# A nanobody against the Burkholderia immunity protein CdiI-2

The surface of CdiI-2 that this nanobody covers consists mostly of strands and adjoining loops, where hydrophobic side chains lie among polar and charged ones.

Target sequence: MAIDLFCYLSIDRGAAESDLNKIRSNHSELFEGKFLISPVRDADFSLKEIAAEHGLVAESFFLVSLNDKNSADLIPIVSKILVDGFNGGAILILQDNEYRR

Starting nanobody: EVQLVESGGGVVQPGRSLRLSCAASGFTISDYAMHWVRQAPGKGLEWIGNIWSGGNTYYNPSLKSLVTISRDDSTNTLYLQMNSLRAEDTAIYYCARGYGSARFPYLDFIFSWGKGTLVTVSS

In silico complex, binder last:
Amino acid sequence: MAIDLFCYLSIDRGAAESDLNKIRSNHSELFEGKFLISPVRDADFSLKEIAAEHGLVAESFFLVSLNDKNSADLIPIVSKILVDGFNGGAILILQDNEYRR
Amino acid sequence: EVQLVESGGGVVQPGRSLRLSCAASGFTISDYAMHWVRQAPGKGLEWIGNIWSGGNTYYNPSLKSLVTISRDDSTNTLYLQMNSLRAEDTAIYYCARGYGSARFPYLDFIFSWGKGTLVTVSS
């Protein structure tokens, strides 16, 4: 079963990538084999539209994909870590691009 | 070590069909989104479609009627079936591994690429 966390950020790509690298380093046991984190990208028009439907002006975006099917119960913990891990901006997390976390 | 090896390319006449294969090693293809991407001479990369870990497929709308993506989990092999080939389908075809996405993945979310196999559609 594939589960993706669609992560929209109000901060720019460079700032987001810097914070995300710290998050990965601080929680390596989760992100070494259980969840994969994509590169951060600039939010294009389609991504900005989706985030705007949920009240966020998105500048950047990344995915967190479940990589180990036995770790799905960790999704709430991963979501909390991501929400707490970004400085100076808002984050919107949608599971499979529809279910807000 | 992760490897993706495409095969099945070659010269084919317009109107004919062709099936490409991608043998994967170093990972289990059913755990990832697997993609086909092509690059026509002098053009940029064009995403063809993907198959998700659950077996769902998504296609570039402009190609949807012409292509089918499938996989064989027992042989760890990805397939691209192409029908009614045209000269404009001449391209290098790449197999790729990426992060899952439901609809239209961004190419910058691909982190493993094959070397490509050339398909030439010519009379």

Numbering is sequential along each chain, without an antibody scheme. Initially, the nanobody's CDR3 loop covers target L36, R41, F61 and their neighbours, CDR1 reaches N67, and W52 of CDR2 rests on A2 and D4. All structures and effects on binding described here are computed, not measured. Each step mutates the reference, the best nanobody so far, and mutations are retained only where stated.

## CDR3 and CDR1 around target L36 and N67

The first step combines S53G in CDR2 with Y99H and A102K in CDR3. S53 grazes target M1 and A102 grazes F6, while Y99 lies against L36, I37 and S38 and hydrogen-bonds to the I37 backbone. The modelled interface deteriorates. No reliable pose emerges, and the mutations' effects cannot be separated.

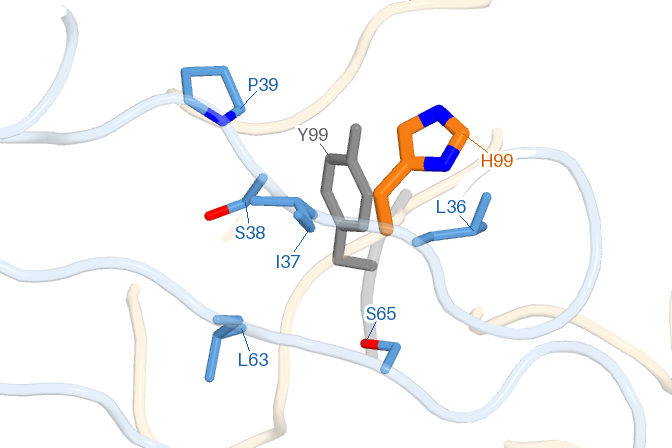
Y99H overlaid on the reference pose near target L36, I37 and S38, with the old side chain gray, the new one orange and target residues blue. Here and below, any dashes link polar atoms that lie close in one sampled model; some don't hold up in repeat predictions, and the text doesn't count them.

Y32I replaces a CDR1 tyrosine that rests on target L36 and hydrogen-bonds to N67. The predicted interface deteriorates, leaving the pose uncertain. Isoleucine's inability to form that bond may be responsible.

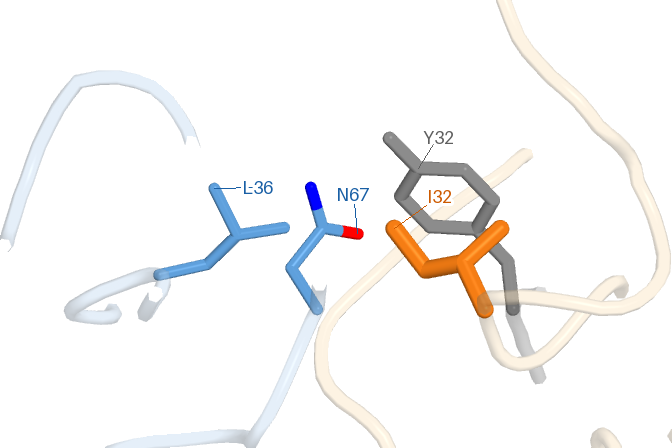
Y32I beside target L36 and N67.

Y32E exchanges the same tyrosine for an acid. This brings a deterioration in the model, again without a dependable pose. Glutamate is shorter and cannot donate a hydrogen bond, which may matter near target N67.

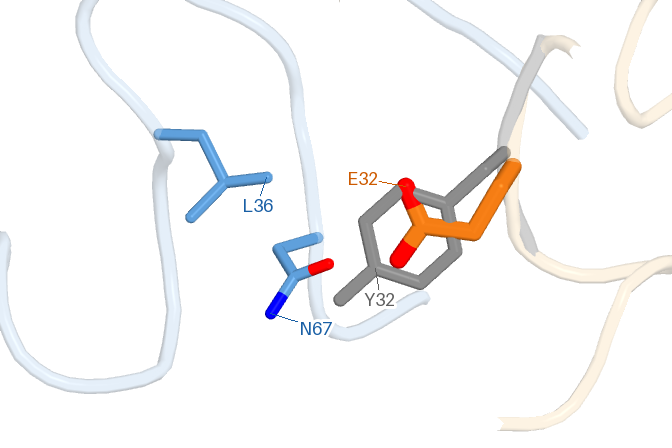
Y32E overlaid on the reference pose near target L36 and N67.

Y32R puts a long, basic side chain in that tyrosine's place. The modelled interface improves, and this variant becomes the reference. R32 bonds to target N67 but leaves L36, and the pose shifts. Binder Y99 trades its L36 packing and I37 bond for a backbone hydrogen bond to target S65; binder S101 gains a bond to D4, and F104 meets target F61. A far-reaching donor plausibly suits this position, although the gain may also come from the rearranged CDR3.

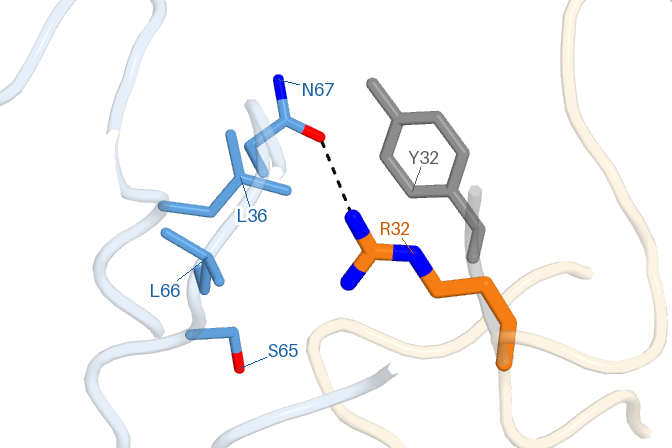
Y32R with target L36, S65, L66 and N67.

## The hydrophobic patch at target F6

F104Y adds a hydroxyl to a CDR3 ring nestled against target F6, F61 and L63. The computed interface deteriorates. The pose is unresolved, but burying a polar group among these residues is probably costly.

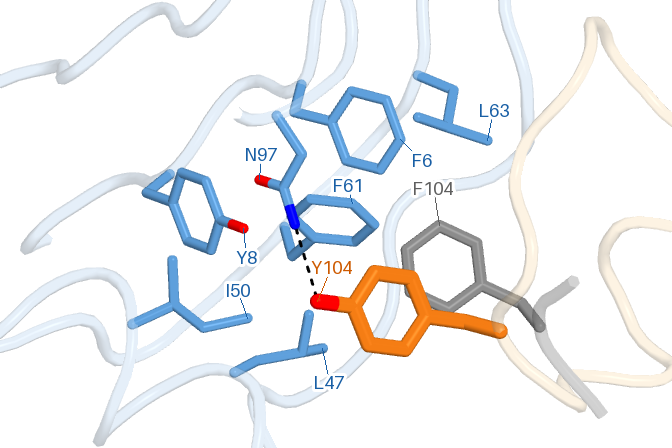
F104Y amid target residues including F6, F61 and L63.

Nearby, A102S alters an alanine that sits on target F6. In the model, the interface deteriorates. Serine only brushes F6 and L63, and binder F104 loses target F61 and L63. Binder Y99 exchanges its S65 bond for L36 packing, while R32 gains a bond to the target L66 backbone. The hydroxyl seems to loosen the hydrophobic cluster.

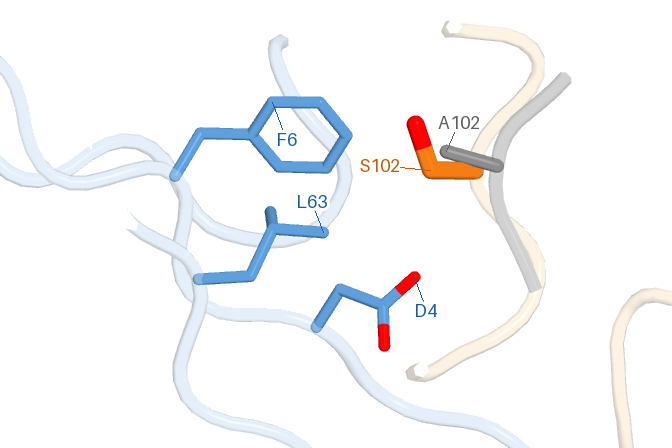
A102S with target D4, F6 and L63.

## Polar contacts and neighbouring rings

D31S, Y99S and D108E come together. D31 in CDR1 and D108 in CDR3 form salt bridges with target K69 and R41, respectively, while Y99 covers I37, S38 and P39. The modelled interface deteriorates sharply, with no credible pose. Losing the ring or the CDR1 charge could contribute.

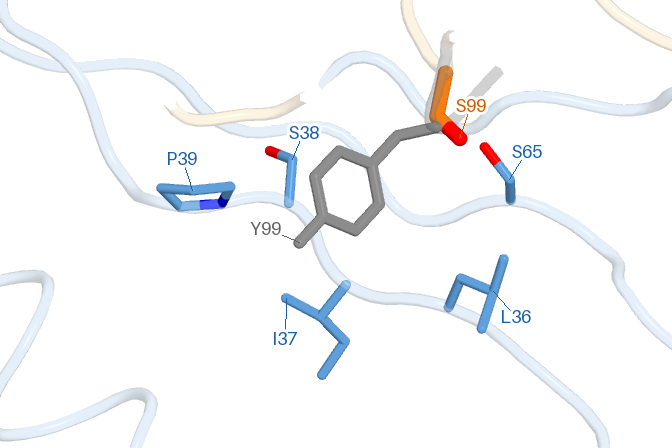
Y99S overlaid on the reference pose near target I37, S38 and P39.

D108W replaces the acid paired with target R41 by tryptophan. A large deterioration of the predicted interface follows, and placement becomes uncertain. The bulky, neutral ring cannot form the salt bridge, a likely cause.

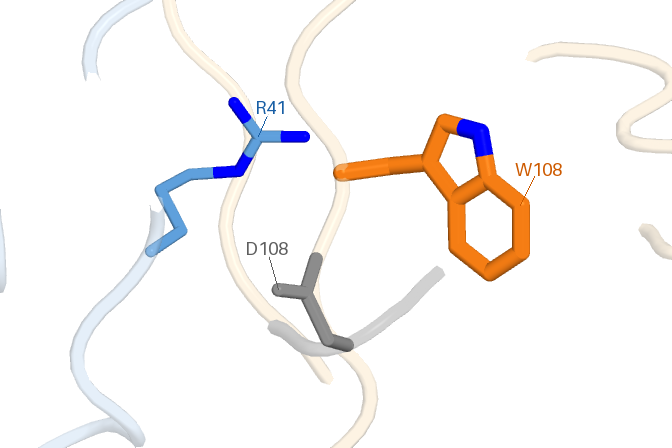
D108W overlaid on the reference pose beside target R41.

G100N gives a side chain to a CDR3 glycine that skims target D4 and S65. The computed interface deteriorates greatly and yields no trustworthy pose. The loop may need glycine's small size or backbone freedom.

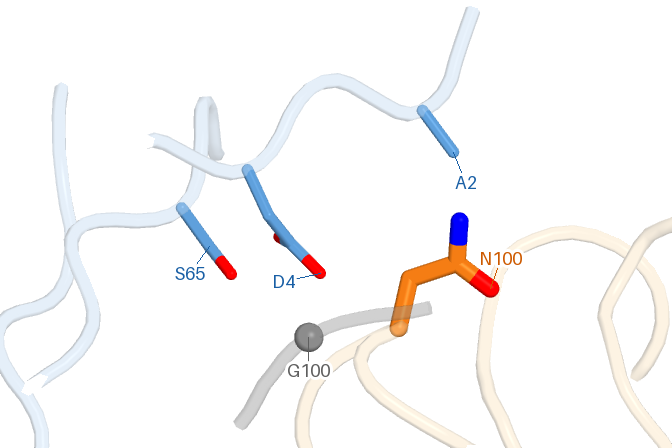
G100N near target A2, D4 and S65.

R32Q changes the CDR1 arginine bonded to target N67. The modelled interface deteriorates severely, with the pose undetermined. Since glutamine can also donate hydrogen bonds, arginine's reach or charge probably matters.

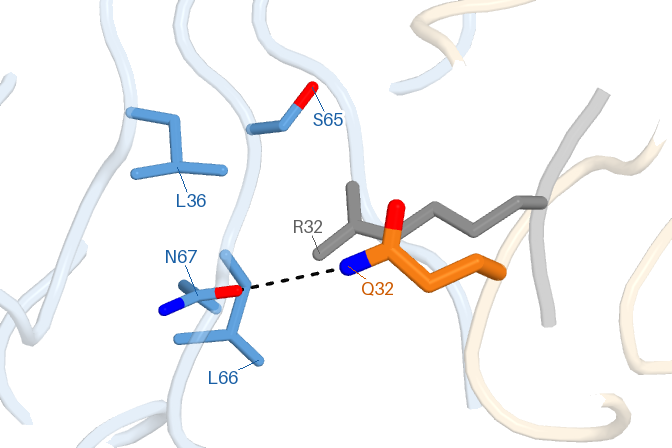
R32Q with target L36, S65, L66 and N67.

The next step joins D31I, Y99F and Y106F. D31 pairs with target K69, Y99 covers I37 through P39, and Y106 in CDR3 lies against R41, D44 and L47, hydrogen-bonding to D44. The predicted interface deteriorates steeply, and no pose is secure. Removing the charge and hydroxyls may sacrifice useful polar contacts, but no mutation is isolated.

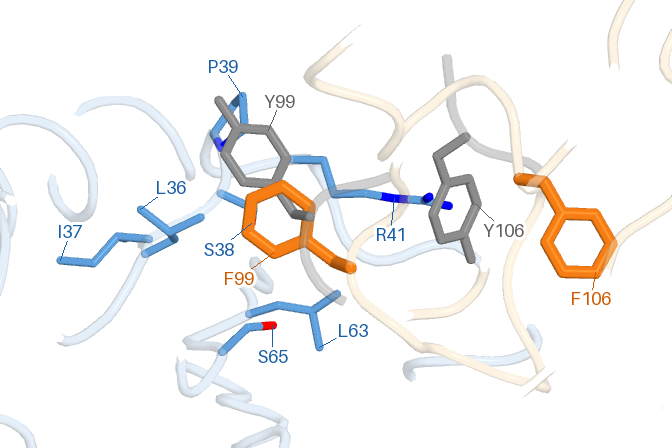
Y99F and Y106F with target residues including I37, P39 and R41.

G100N returns alongside A102Y and F109W. G100 lightly meets target D4 and S65, A102 rests on F6, and F109 in CDR3 spans S38, P39, R41, F61 and L63. The model shows a large deterioration and no reliable pose. G100N was similarly damaging alone, so little can be inferred about its companions.

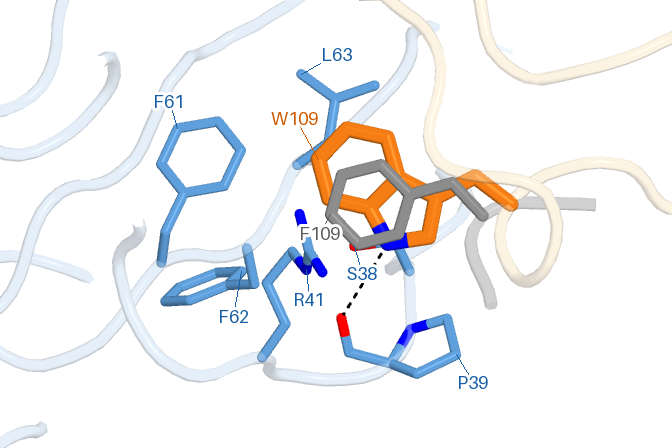
F109W near target S38, P39, R41, F61 and L63.

## CDR3 from target R41 to D4

Y106L substitutes leucine for the tyrosine against target R41, D44 and L47. The modelled interface deteriorates heavily. Although the new contacts are unknown, leucine presumably replaces neither the ring's broad packing nor its bond to D44.

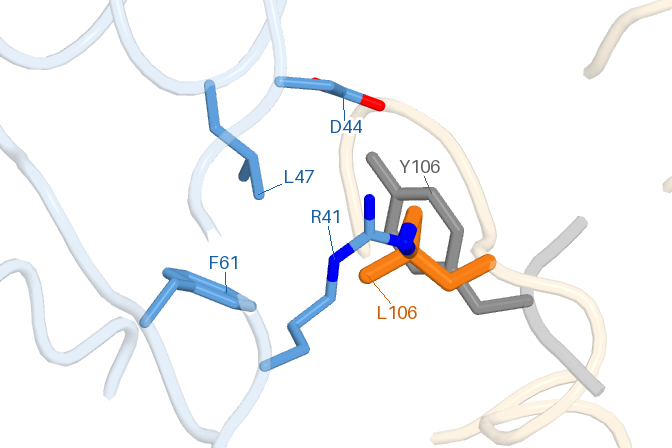
Y106L with target R41, D44, L47 and F61.

D108E, now alone, lengthens the acid facing target R41. The predicted interface is essentially unchanged. The salt bridge persists, and binder Y99 regains target L36. Charge appears more important than length here, suggesting that D31S, Y99S or both drove the earlier combined loss.

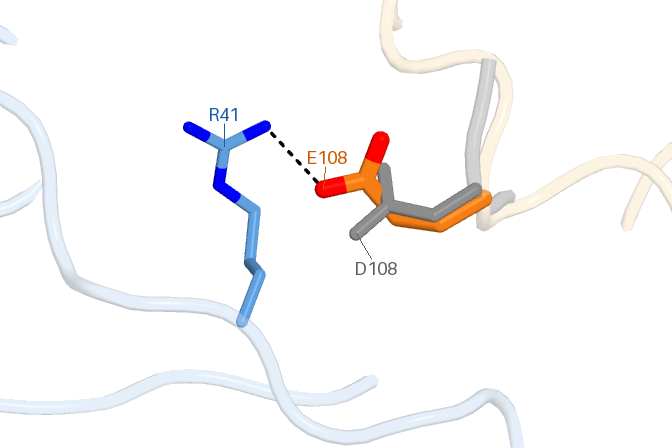
D108E beside target R41.

S101H, F104I and Y106D alter CDR3 together. S101 bonds to target D4 through backbone and side chain, F104 occupies the F6 patch, and Y106 contacts R41, D44 and L47. The computed interface deteriorates drastically, without a settled pose. Lost aromatic packing and an acid near target D44 are possible causes.

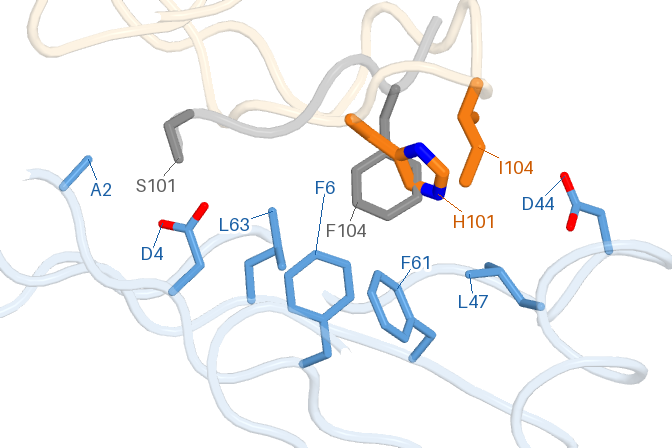
S101H and F104I overlaid on the reference pose near target D4, F6, F61 and L63.

F109Y adds a hydroxyl to the ring among target S38, P39, R41, F61 and L63. The modelled interface deteriorates. Yet tyrosine keeps that packing and bonds to S38 and the P39 backbone. Binder R32 also reaches the target L66 backbone, and G100 takes over Y99's bond to target S65. These contacts do not explain the loss.

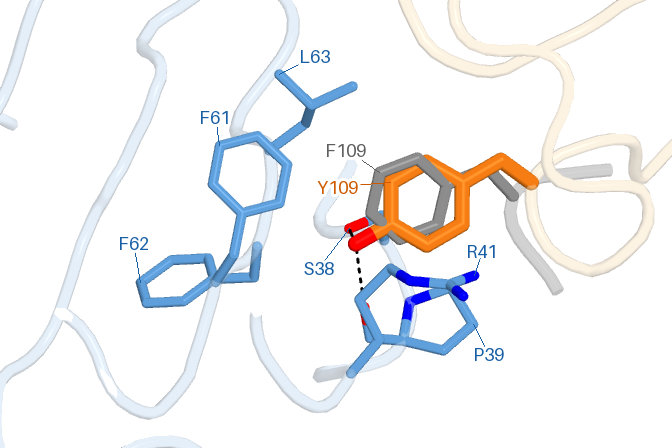
F109Y among target S38, P39, R41, F61 and L63.

## The interface rim and adjoining loop positions

I29V in CDR1 and W52D in CDR2 accompany F111Y in CDR3. Neither I29 nor, by now, W52 touches the target consistently, whereas F111 leans on L36. The predicted interface improves, and all three mutations enter the reference. Y111 keeps target L36, V29 and D52 make no lasting contact, and R32 gains a bond to the target L66 backbone. The benefit may be indirect and cannot be assigned to one mutation.

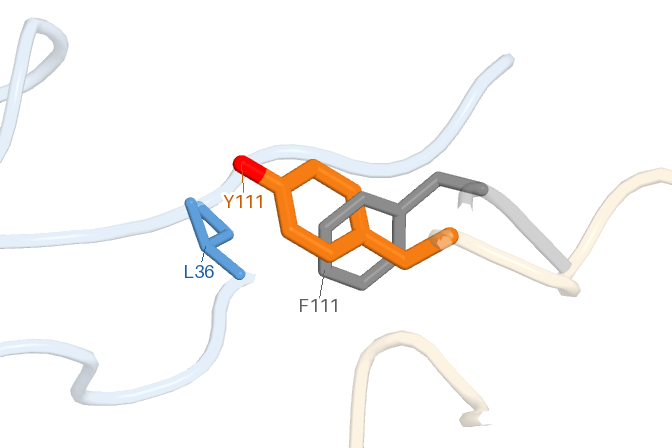
F111Y beside target L36.

D31E, Y99P and F104S change the residues facing target K69, the I37–P39 stretch and the F6 patch, respectively. The modelled interface deteriorates sharply, leaving no convincing pose. Removing both rings and constraining the loop with proline could each contribute.

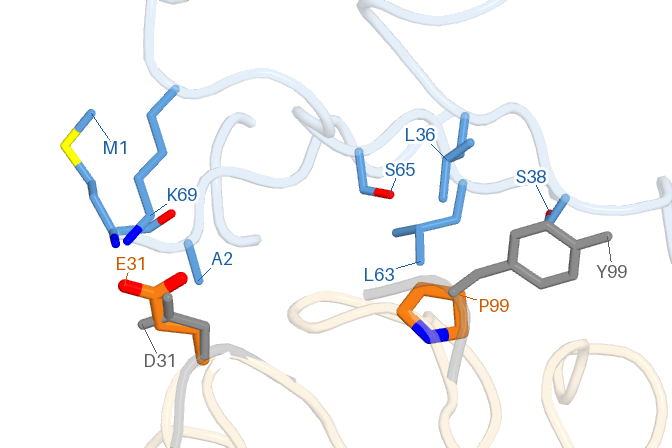
Y99P and D31E overlaid on the reference pose near target L36, S38, S65 and K69.

R103A trims a CDR3 arginine with no persistent target contact. The computed interface improves, and the mutation is retained. A103 also lacks a steady contact, but its neighbour A102 gains a backbone hydrogen bond to target D4. A smaller, neutral residue may let the loop settle more favorably.

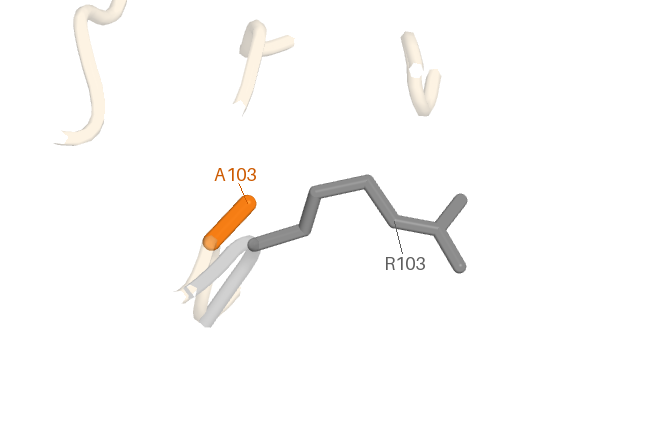
R103A, with no target residue close enough to be drawn.

## What the CdiI-2 surface favors

The best design carries I29V, Y32R, W52D, R103A and F111Y. Its modelled interface is greatly improved over the start, although the structure is predicted with only moderate confidence.

Final nanobody: EVQLVESGGGVVQPGRSLRLSCAASGFTVSDRAMHWVRQAPGKGLEWIGNIDSGGNTYYNPSLKSLVTISRDDSTNTLYLQMNSLRAEDTAIYYCARGYGSAAFPYLDFIYSWGKGTLVTVSS

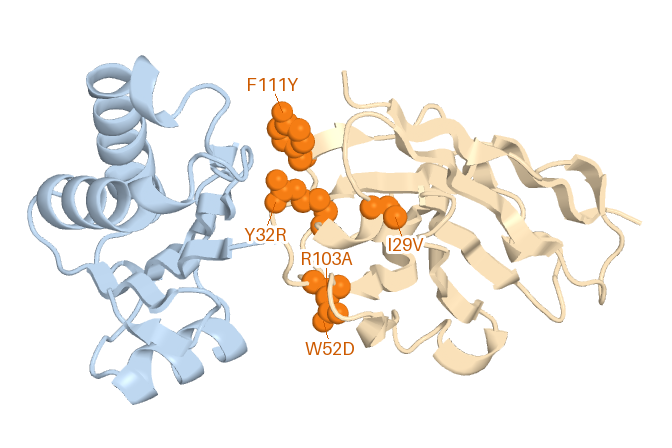
The final complex, with the target pale blue, the nanobody pale orange and side chains that differ from the start as orange spheres.

The predictions favor an aromatic CDR3: Y99 along target L36 through P39, F104 on F6, F61 and L63, Y106 against R41, D44 and L47, F109 on S38, R41 and F61, and Y111 on L36. Small residues at binder positions 100 to 103 suit the approach to target D4 and F6. Polar contacts complete the site, with arginine at 32 bonding to target S65, L66 and N67, binder R97 also bonding to N67, and either acid at 108 pairing with R41. Binder D31 pairs with target K69, though neither D31 nor Y99 is mutated alone.

The predictions disfavor added hydroxyls at binder positions 102, 104 and 109, asparagine at 100, shorter side chains at 32, leucine at 106, and a bulky neutral residue in place of the acid at 108.